# Design review: a minibinder against CheW

The target was chemotaxis protein CheW from Pseudomonadota.

Target sequence: MAAASLLDKPAAGGLYLLFRLGEDRYALDVHEVVEVLPLRRLKQVPEAPEWVAGVFQHRGRMVPVLDMSRRVLKRPAHVRNSTRLVLVRFDARQGDASPVLGLVLEQATDTLRLPSAAFRPSGLEAGQPGYLGPVQQDVEGLVQRIEVASLLDDALRALLFQPVEQG

Starting minibinder: NNYQYNYEIVELVIGGFDVKIIILTSKEGKVKYLVFVKDQEDPERYRFFTINEKISMDEVLEIVRKAIEKLKQ

Predicted structure:
Amino acid sequence: MAAASLLDKPAAGGLYLLFRLGEDRYALDVHEVVEVLPLRRLKQVPEAPEWVAGVFQHRGRMVPVLDMSRRVLKRPAHVRNSTRLVLVRFDARQGDASPVLGLVLEQATDTLRLPSAAFRPSGLEAGQPGYLGPVQQDVEGLVQRIEVASLLDDALRALLFQPVEQG
Amino acid sequence: NNYQYNYEIVELVIGGFDVKIIILTSKEGKVKYLVFVKDQEDPERYRFFTINEKISMDEVLEIVRKAIEKLKQ
């Protein structure tokens, strides 16, 4: 009997970064991930909601950062080794030119293969923000996909990504 | 579609650490690595990072070994 390597993955299928907010699991498509950075100090944005953790300069651009624990749980993200600053493209229409948004995510410790077609509406859409997307069940319970394109409405996009060339 | 990536998963154990490397290759041939490193005995000893350049697997593994050495300190 010969052992065969099973390292190849079919071209179709979803691979998701898992993270947790409290007891609940969330999924972020790994293809949206630009870069993962250590936590760092951020410049405050006084006119932004409290869950905007701030901005920082990265590769010549200002990157706004959202604290997802503050947004969803109403408390700051815990600063632990498993807490990561994950940079994402949030405007898929622009490809590599997409603005980059930072997310502080707790317990971002693994990935999971999830069939993308098995996500279904949560049934709570009228009472939830649009970035809390469809859900899927696995052996450990529910996983909810984050809709990255819905993390910022137009007003916040204008506030956080305004090119300030006025000197 | 320009936003579809092929991916490969490499899983191995190095020095008592579980290592998972996700290799993302874009349609244009750009390569990105998502690297997860976790101590088998202490799940609080953990590192998740990216490598945003096309390098050999030997070079990826050398970066991983250095990350593990830092986690053991």

All structures and binding outcomes described here came from prediction, and none was measured.

## Tyrosine in place of Phe48

With tyrosine in place of Phe48, on the binder's fourth strand, the variant was predicted to bind far more weakly than the starting design, the initial reference. Phe48 had rested against target Leu17, Val36, Arg84 and Ala108, whereas the variant could not be placed reliably. Tyrosine adds only a hydroxyl, so this largely nonpolar patch probably lacked the room or a hydrogen-bond partner for it.

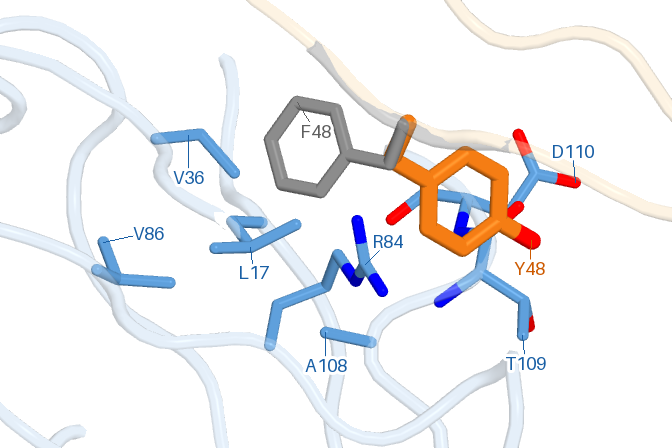
Tyrosine (orange) in place of Phe48 (gray), laid onto the reference pose, with target residues including Leu17, Val36, Arg84 and Ala108 in blue. The close-ups each come from a single predicted structure, whose polar contacts are dashed; the text goes by what most predictions agree on, which may be fewer bonds.

## Isoleucine in place of Tyr3

Isoleucine in place of Tyr3, in the binder's N-terminal loop, was strongly disfavored by the calculation. The tyrosine had lain against target Gly95, and without it no dependable complex emerged. A flat ring may cover exposed backbone better than a branched side chain, although this modest contact hardly explained so large a loss.

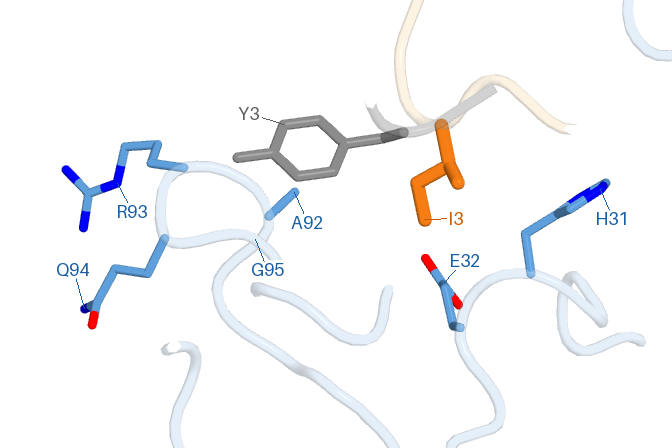
Isoleucine in place of Tyr3, laid onto the reference pose near target His31, Glu32 and Gly95.

## Methionine in place of Ile9

Methionine in place of Ile9, on the first strand, made a much poorer predicted binder. Ile9 had only grazed target Leu7, Leu15 and Arg113, yet the variant's placement became uncertain. The cause may have lain within the binder, since β-branched isoleucine supports a strand better than flexible methionine.

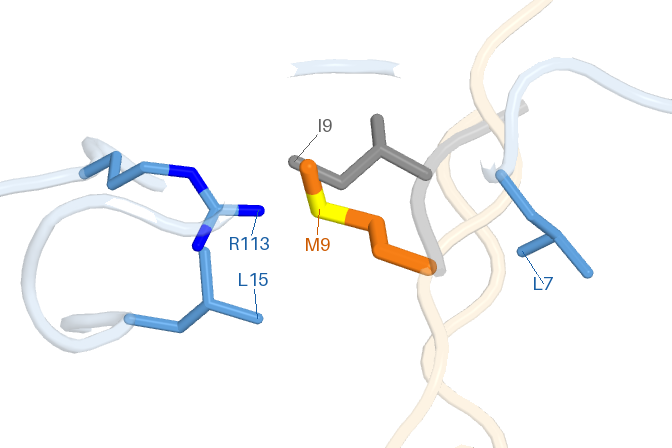
Methionine in place of Ile9, with target Leu7, Leu15 and Arg113.

## Serine in place of Ile22

The variant with serine in place of Ile22, on the second strand, was predicted to bind far worse. Ile22 had made a hydrophobic contact with target Leu15, and the variant found no convincing position on CheW. Small, polar serine presumably could not cover the leucine.

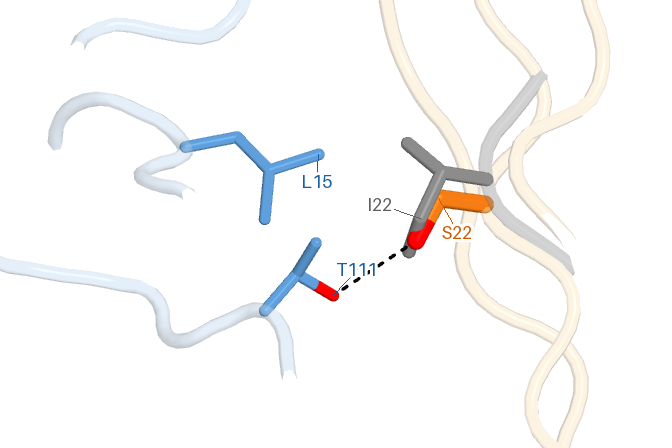
Serine in place of Ile22, beside target Leu15 and Thr111.

## Glutamine in place of Tyr7

Glutamine in place of Tyr7, on the first strand, was predicted to weaken binding greatly. Tyr7 had also leaned on target Leu15, and no trustworthy arrangement remained after the change. Glutamine can form hydrogen bonds but lacks the broad aromatic face that probably suited this nonpolar neighbor.

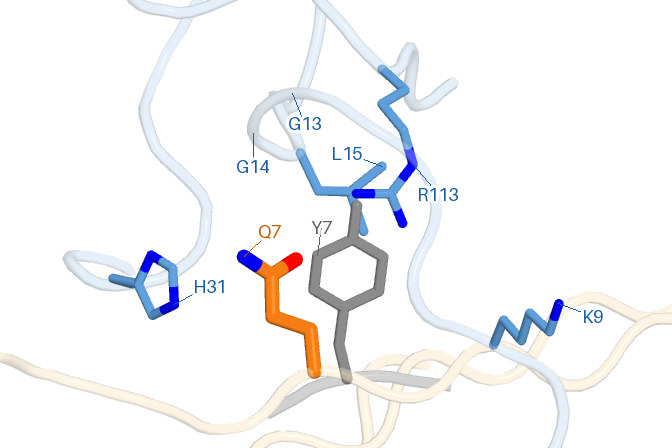
Glutamine in place of Tyr7, with target residues including Gly13, Leu15 and Arg113.

## Threonine in place of Lys38

Threonine in place of Lys38, on the third strand, gave a poorer predicted binder. Lys38 had brushed target Thr109, while threonine made no lasting contact. The binder shifted, bringing its Tyr3 to target His31 and Glu32 but losing packing between its third strand and target Leu17, Val30 and Val34. The long, positive lysine may have helped to orient it.

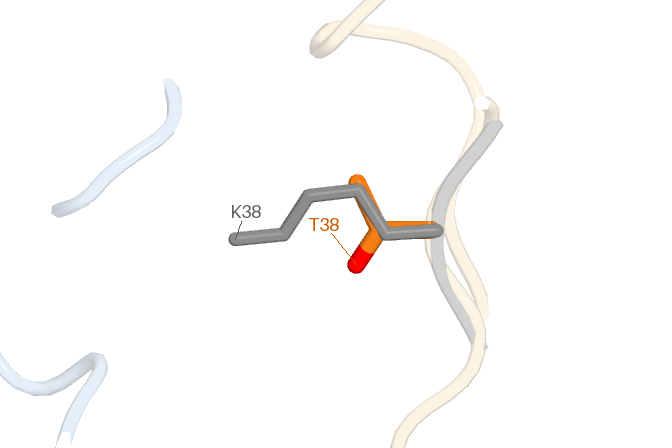
Threonine in place of Lys38, with the reference binder laid onto the new pose and no target residue near enough to draw.

## Asparagine in place of Ile22

The calculation strongly disfavored asparagine in place of Ile22, and the starting design remained the reference. As with serine, a residue that had contacted target Leu15 turned polar, and the complex became unreliable. Asparagine is closer to isoleucine in size, which suggested that this second-strand position needed hydrophobic character as well as bulk.

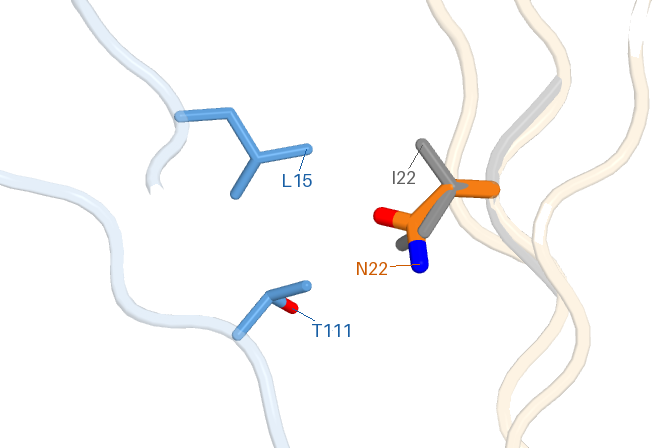
Asparagine in place of Ile22, laid onto the reference pose beside target Leu15 and Thr111.

## Threonine in place of Asn6

With threonine in place of Asn6, on the first strand, the variant was predicted to bind much more tightly and became the reference. Asn6 had made no persistent contact, whereas threonine nestled against target Ala11 and Ala12. Binder Tyr3 also reached target Ala12, binder Gln4 met target His31, and binder Tyr5 formed a main-chain hydrogen bond with target Gly13. Threonine's methyl group suits alanines, and its preference for strands probably helped align this segment with the target's N-terminal loop.

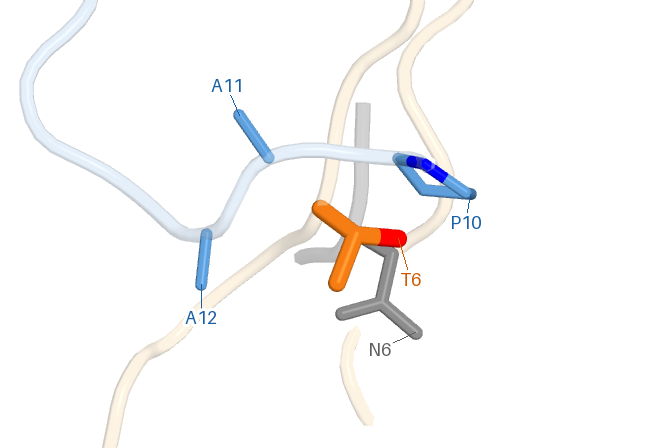
Threonine in place of Asn6, alongside target Pro10, Ala11 and Ala12.

## Methionine in place of Leu24

Methionine in place of Leu24, on the second strand, produced a far poorer predicted binder than the new reference. Leucine had touched target Val30, and methionine reached both Val30 and His31. However, the binder moved, and its Tyr3, Gln4 and Tyr5 lost their newly gained contacts. The longer side chain may have crowded that segment.

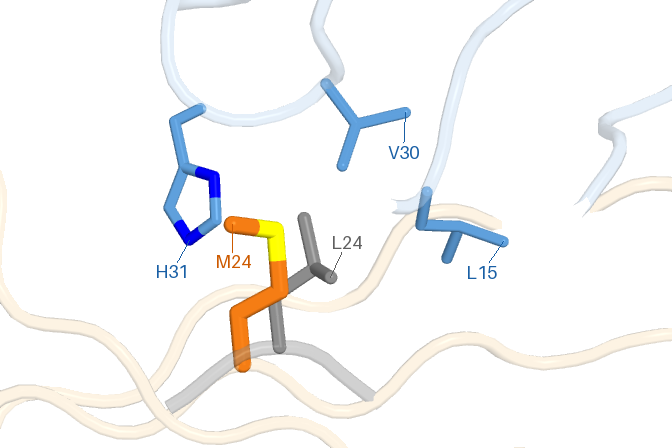
Methionine in place of Leu24, with target Leu15, Val30 and His31.

## Methionine in place of Lys32

Methionine in place of Lys32, on the third strand, left predicted binding about the same and was not kept. Lysine had contacted target Val34 and hydrogen-bonded to the backbone of Val33 and Val34, but sat near the target's positive Arg89. Methionine simply lay against Val33. Relief from charge repulsion may have offset the lost hydrogen bonds.

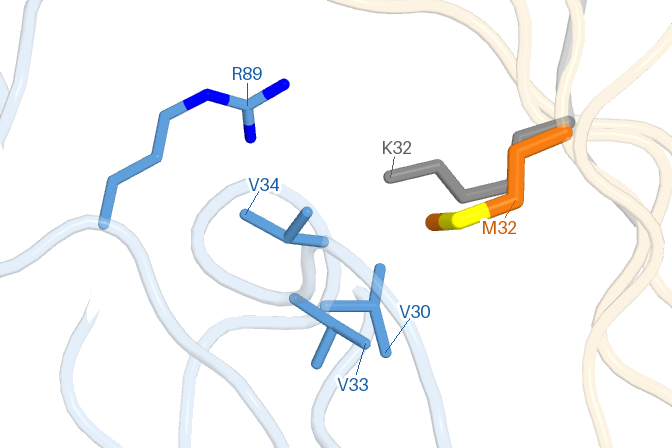
Methionine in place of Lys32, near target Val30, Val33, Val34 and Arg89.

## Threonine in place of Tyr5

The variant carrying threonine in place of Tyr5, on the first strand, was predicted to bind much more weakly. Besides its main-chain bond, Tyr5 had fitted against target Gly13, Leu15, Val30 and His31, and hydrogen-bonded to Asp29 and the backbone of Gly14 and Leu15. Threonine only skimmed His31, apparently too short to span the site. The binder shifted, bringing its Ile9 onto target Leu15 while its Tyr3, Gln4 and Thr6 lost contacts.

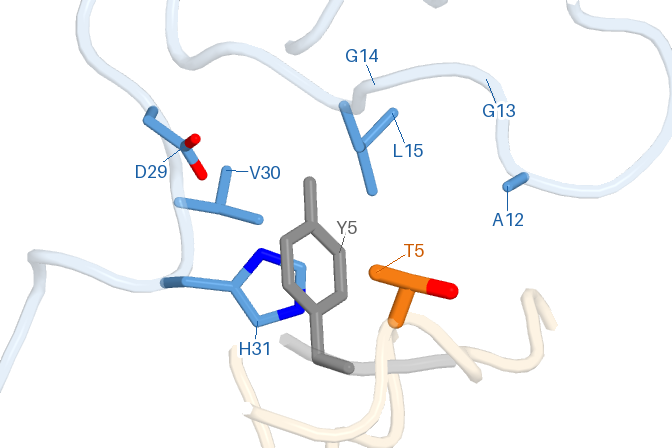
Threonine in place of Tyr5, among target residues including Gly13, Leu15, Asp29, Val30 and His31.

## Aspartate in place of Arg47

Aspartate in place of Arg47, on the fourth strand, was favored by the calculation and joined Thr6 in the reference. Arginine had held no stable contact, while aspartate formed a salt bridge with target Arg84. The backbone of binder Phe48 also gained a hydrogen bond to Arg84. Reversing the charge plausibly turned a repulsive neighbor into a partner and drew the strand closer.

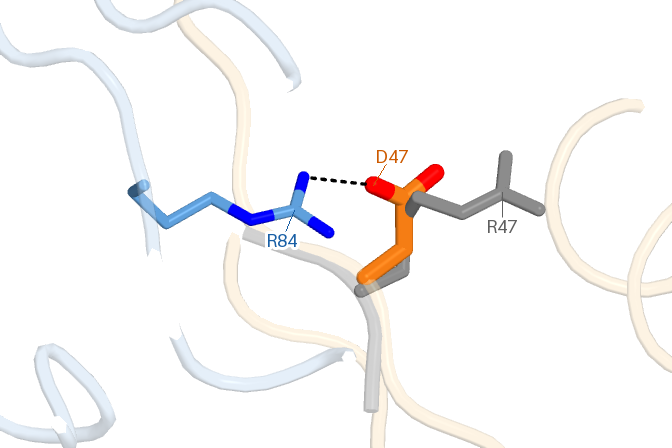
Aspartate in place of Arg47, with target Arg84.

## Aspartate in place of Tyr5

With aspartate in place of Tyr5, the variant was predicted to bind worse than the updated reference. Of tyrosine's partners, only target His31 remained. Binder Ile9 gained contact with target Leu15, but binder Gln4 parted from target His31, and binder Thr6 from target Ala11 and Ala12. As with threonine, losing the ring's reach was the likely cause, and a negative charge near target Asp29 may also have been unhelpful.

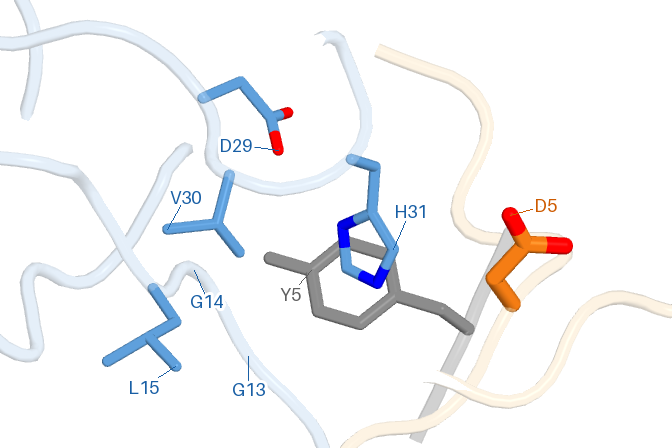
Aspartate in place of Tyr5, with target residues including Gly13, Asp29, Val30 and His31.

## Phenylalanine in place of Tyr46

Phenylalanine in place of Tyr46, on the fourth strand, made a better predicted binder and was carried forward. Tyrosine had sat against target Ser82 and Thr109, with hydrogen bonds from its backbone to Asn81 and from its hydroxyl to the backbone of Ala108. Phenylalanine gave up those bonds and rested against Asn81, Ser82 and Thr109, while binder Lys32 lost its packing with target Val34. The contacts did not clearly explain the gain, though the hydroxyl's bond may not have repaid the cost of shedding water.

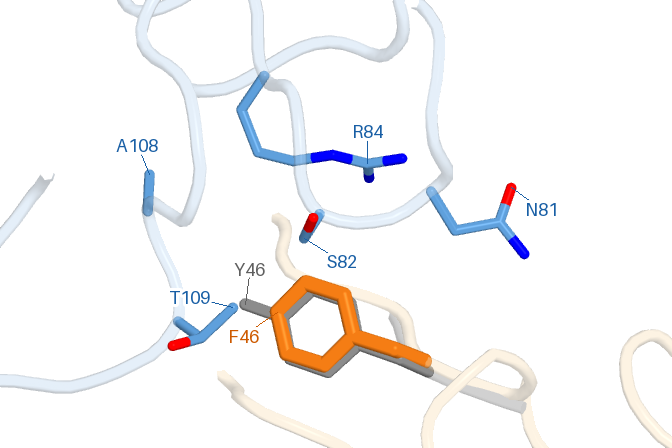
Phenylalanine in place of Tyr46, with target Asn81, Ser82, Arg84, Ala108 and Thr109.

## Aspartate in place of Asn1

Aspartate in place of Asn1 left predicted binding essentially unchanged, and the reference stood. Neither residue engaged the target consistently, so the added charge at the binder's N-terminus probably stayed in solvent.

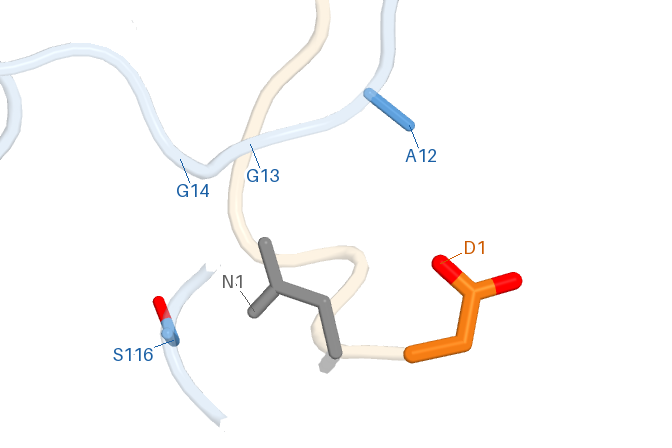
Aspartate in place of Asn1, with target Ala12, Gly13, Gly14 and Ser116.

## Tryptophan in place of Thr50

Tryptophan in place of Thr50, on the fourth strand, was heavily disfavored by the calculation. Threonine had tucked against target Glu35 and Val36 and hydrogen-bonded to the Val36 backbone, while the variant had no well-defined binding position. The large indole probably could neither fit against this target strand nor reproduce the hydroxyl's bond.

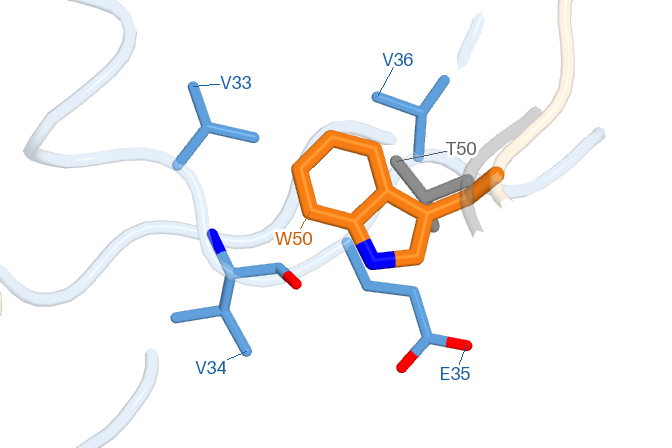
Tryptophan in place of Thr50, beside target Val33, Val34, Glu35 and Val36.

## The resulting design and what CheW asks of a binder

The best design overall carried threonine in place of Asn6, aspartate in place of Arg47 and phenylalanine in place of Tyr46. It was predicted to bind far more tightly than the start, with a confidently modelled interface.

Final sequence: NNYQYTYEIVELVIGGFDVKIIILTSKEGKVKYLVFVKDQEDPERFDFFTINEKISMDEVLEIVRKAIEKLKQ

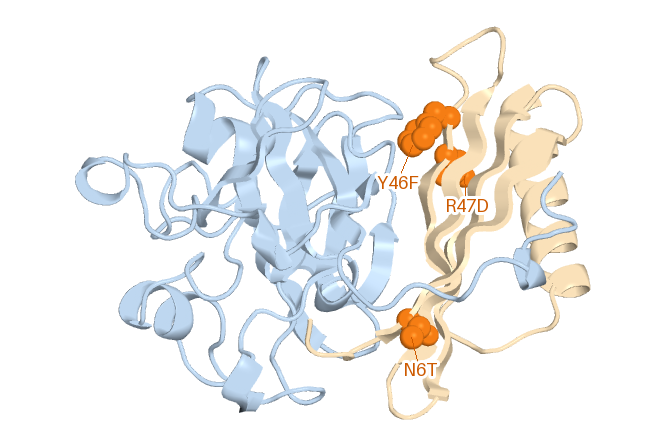
The final complex, with the target pale blue, the binder pale orange, and binder Thr6, Phe46 and Asp47 as orange spheres.

The predictions favored a binder sheet that covered the target's exposed hydrophobic residues. Binder Tyr7 and Ile22 supplied nonpolar surface for target Leu15, as binder Leu24 did for target Val30, and binder Phe48 offered an unsubstituted ring to target Leu17, Val36 and Ala108. Binder Leu34 and Phe36 extended this surface, and binder Lys20 paired with target Asp110, but these positions were never varied.

On the first strand, the calculation preferred tyrosine at position 5, spanning from target Gly13 to Asp29 and His31, and threonine at 6, beside target Ala11 and Ala12. On the fourth, it preferred phenylalanine at 46, a negative charge at 47 for target Arg84, and compact, hydrogen-bonding threonine at 50 against target Val36.

The predictions argued against polar residues at binder position 22, removing the rings at 3, 5 or 7, adding a hydroxyl at 48 or bulk at 50, and shortening Lys38, which formed a salt bridge with target Asp110 in the final model. Hydrophobicity alone did not suffice, since methionine was strongly disfavored at both 9 and 24. Binder positions 1 and 32 offered some freedom, accepting aspartate and methionine respectively with little change in predicted binding.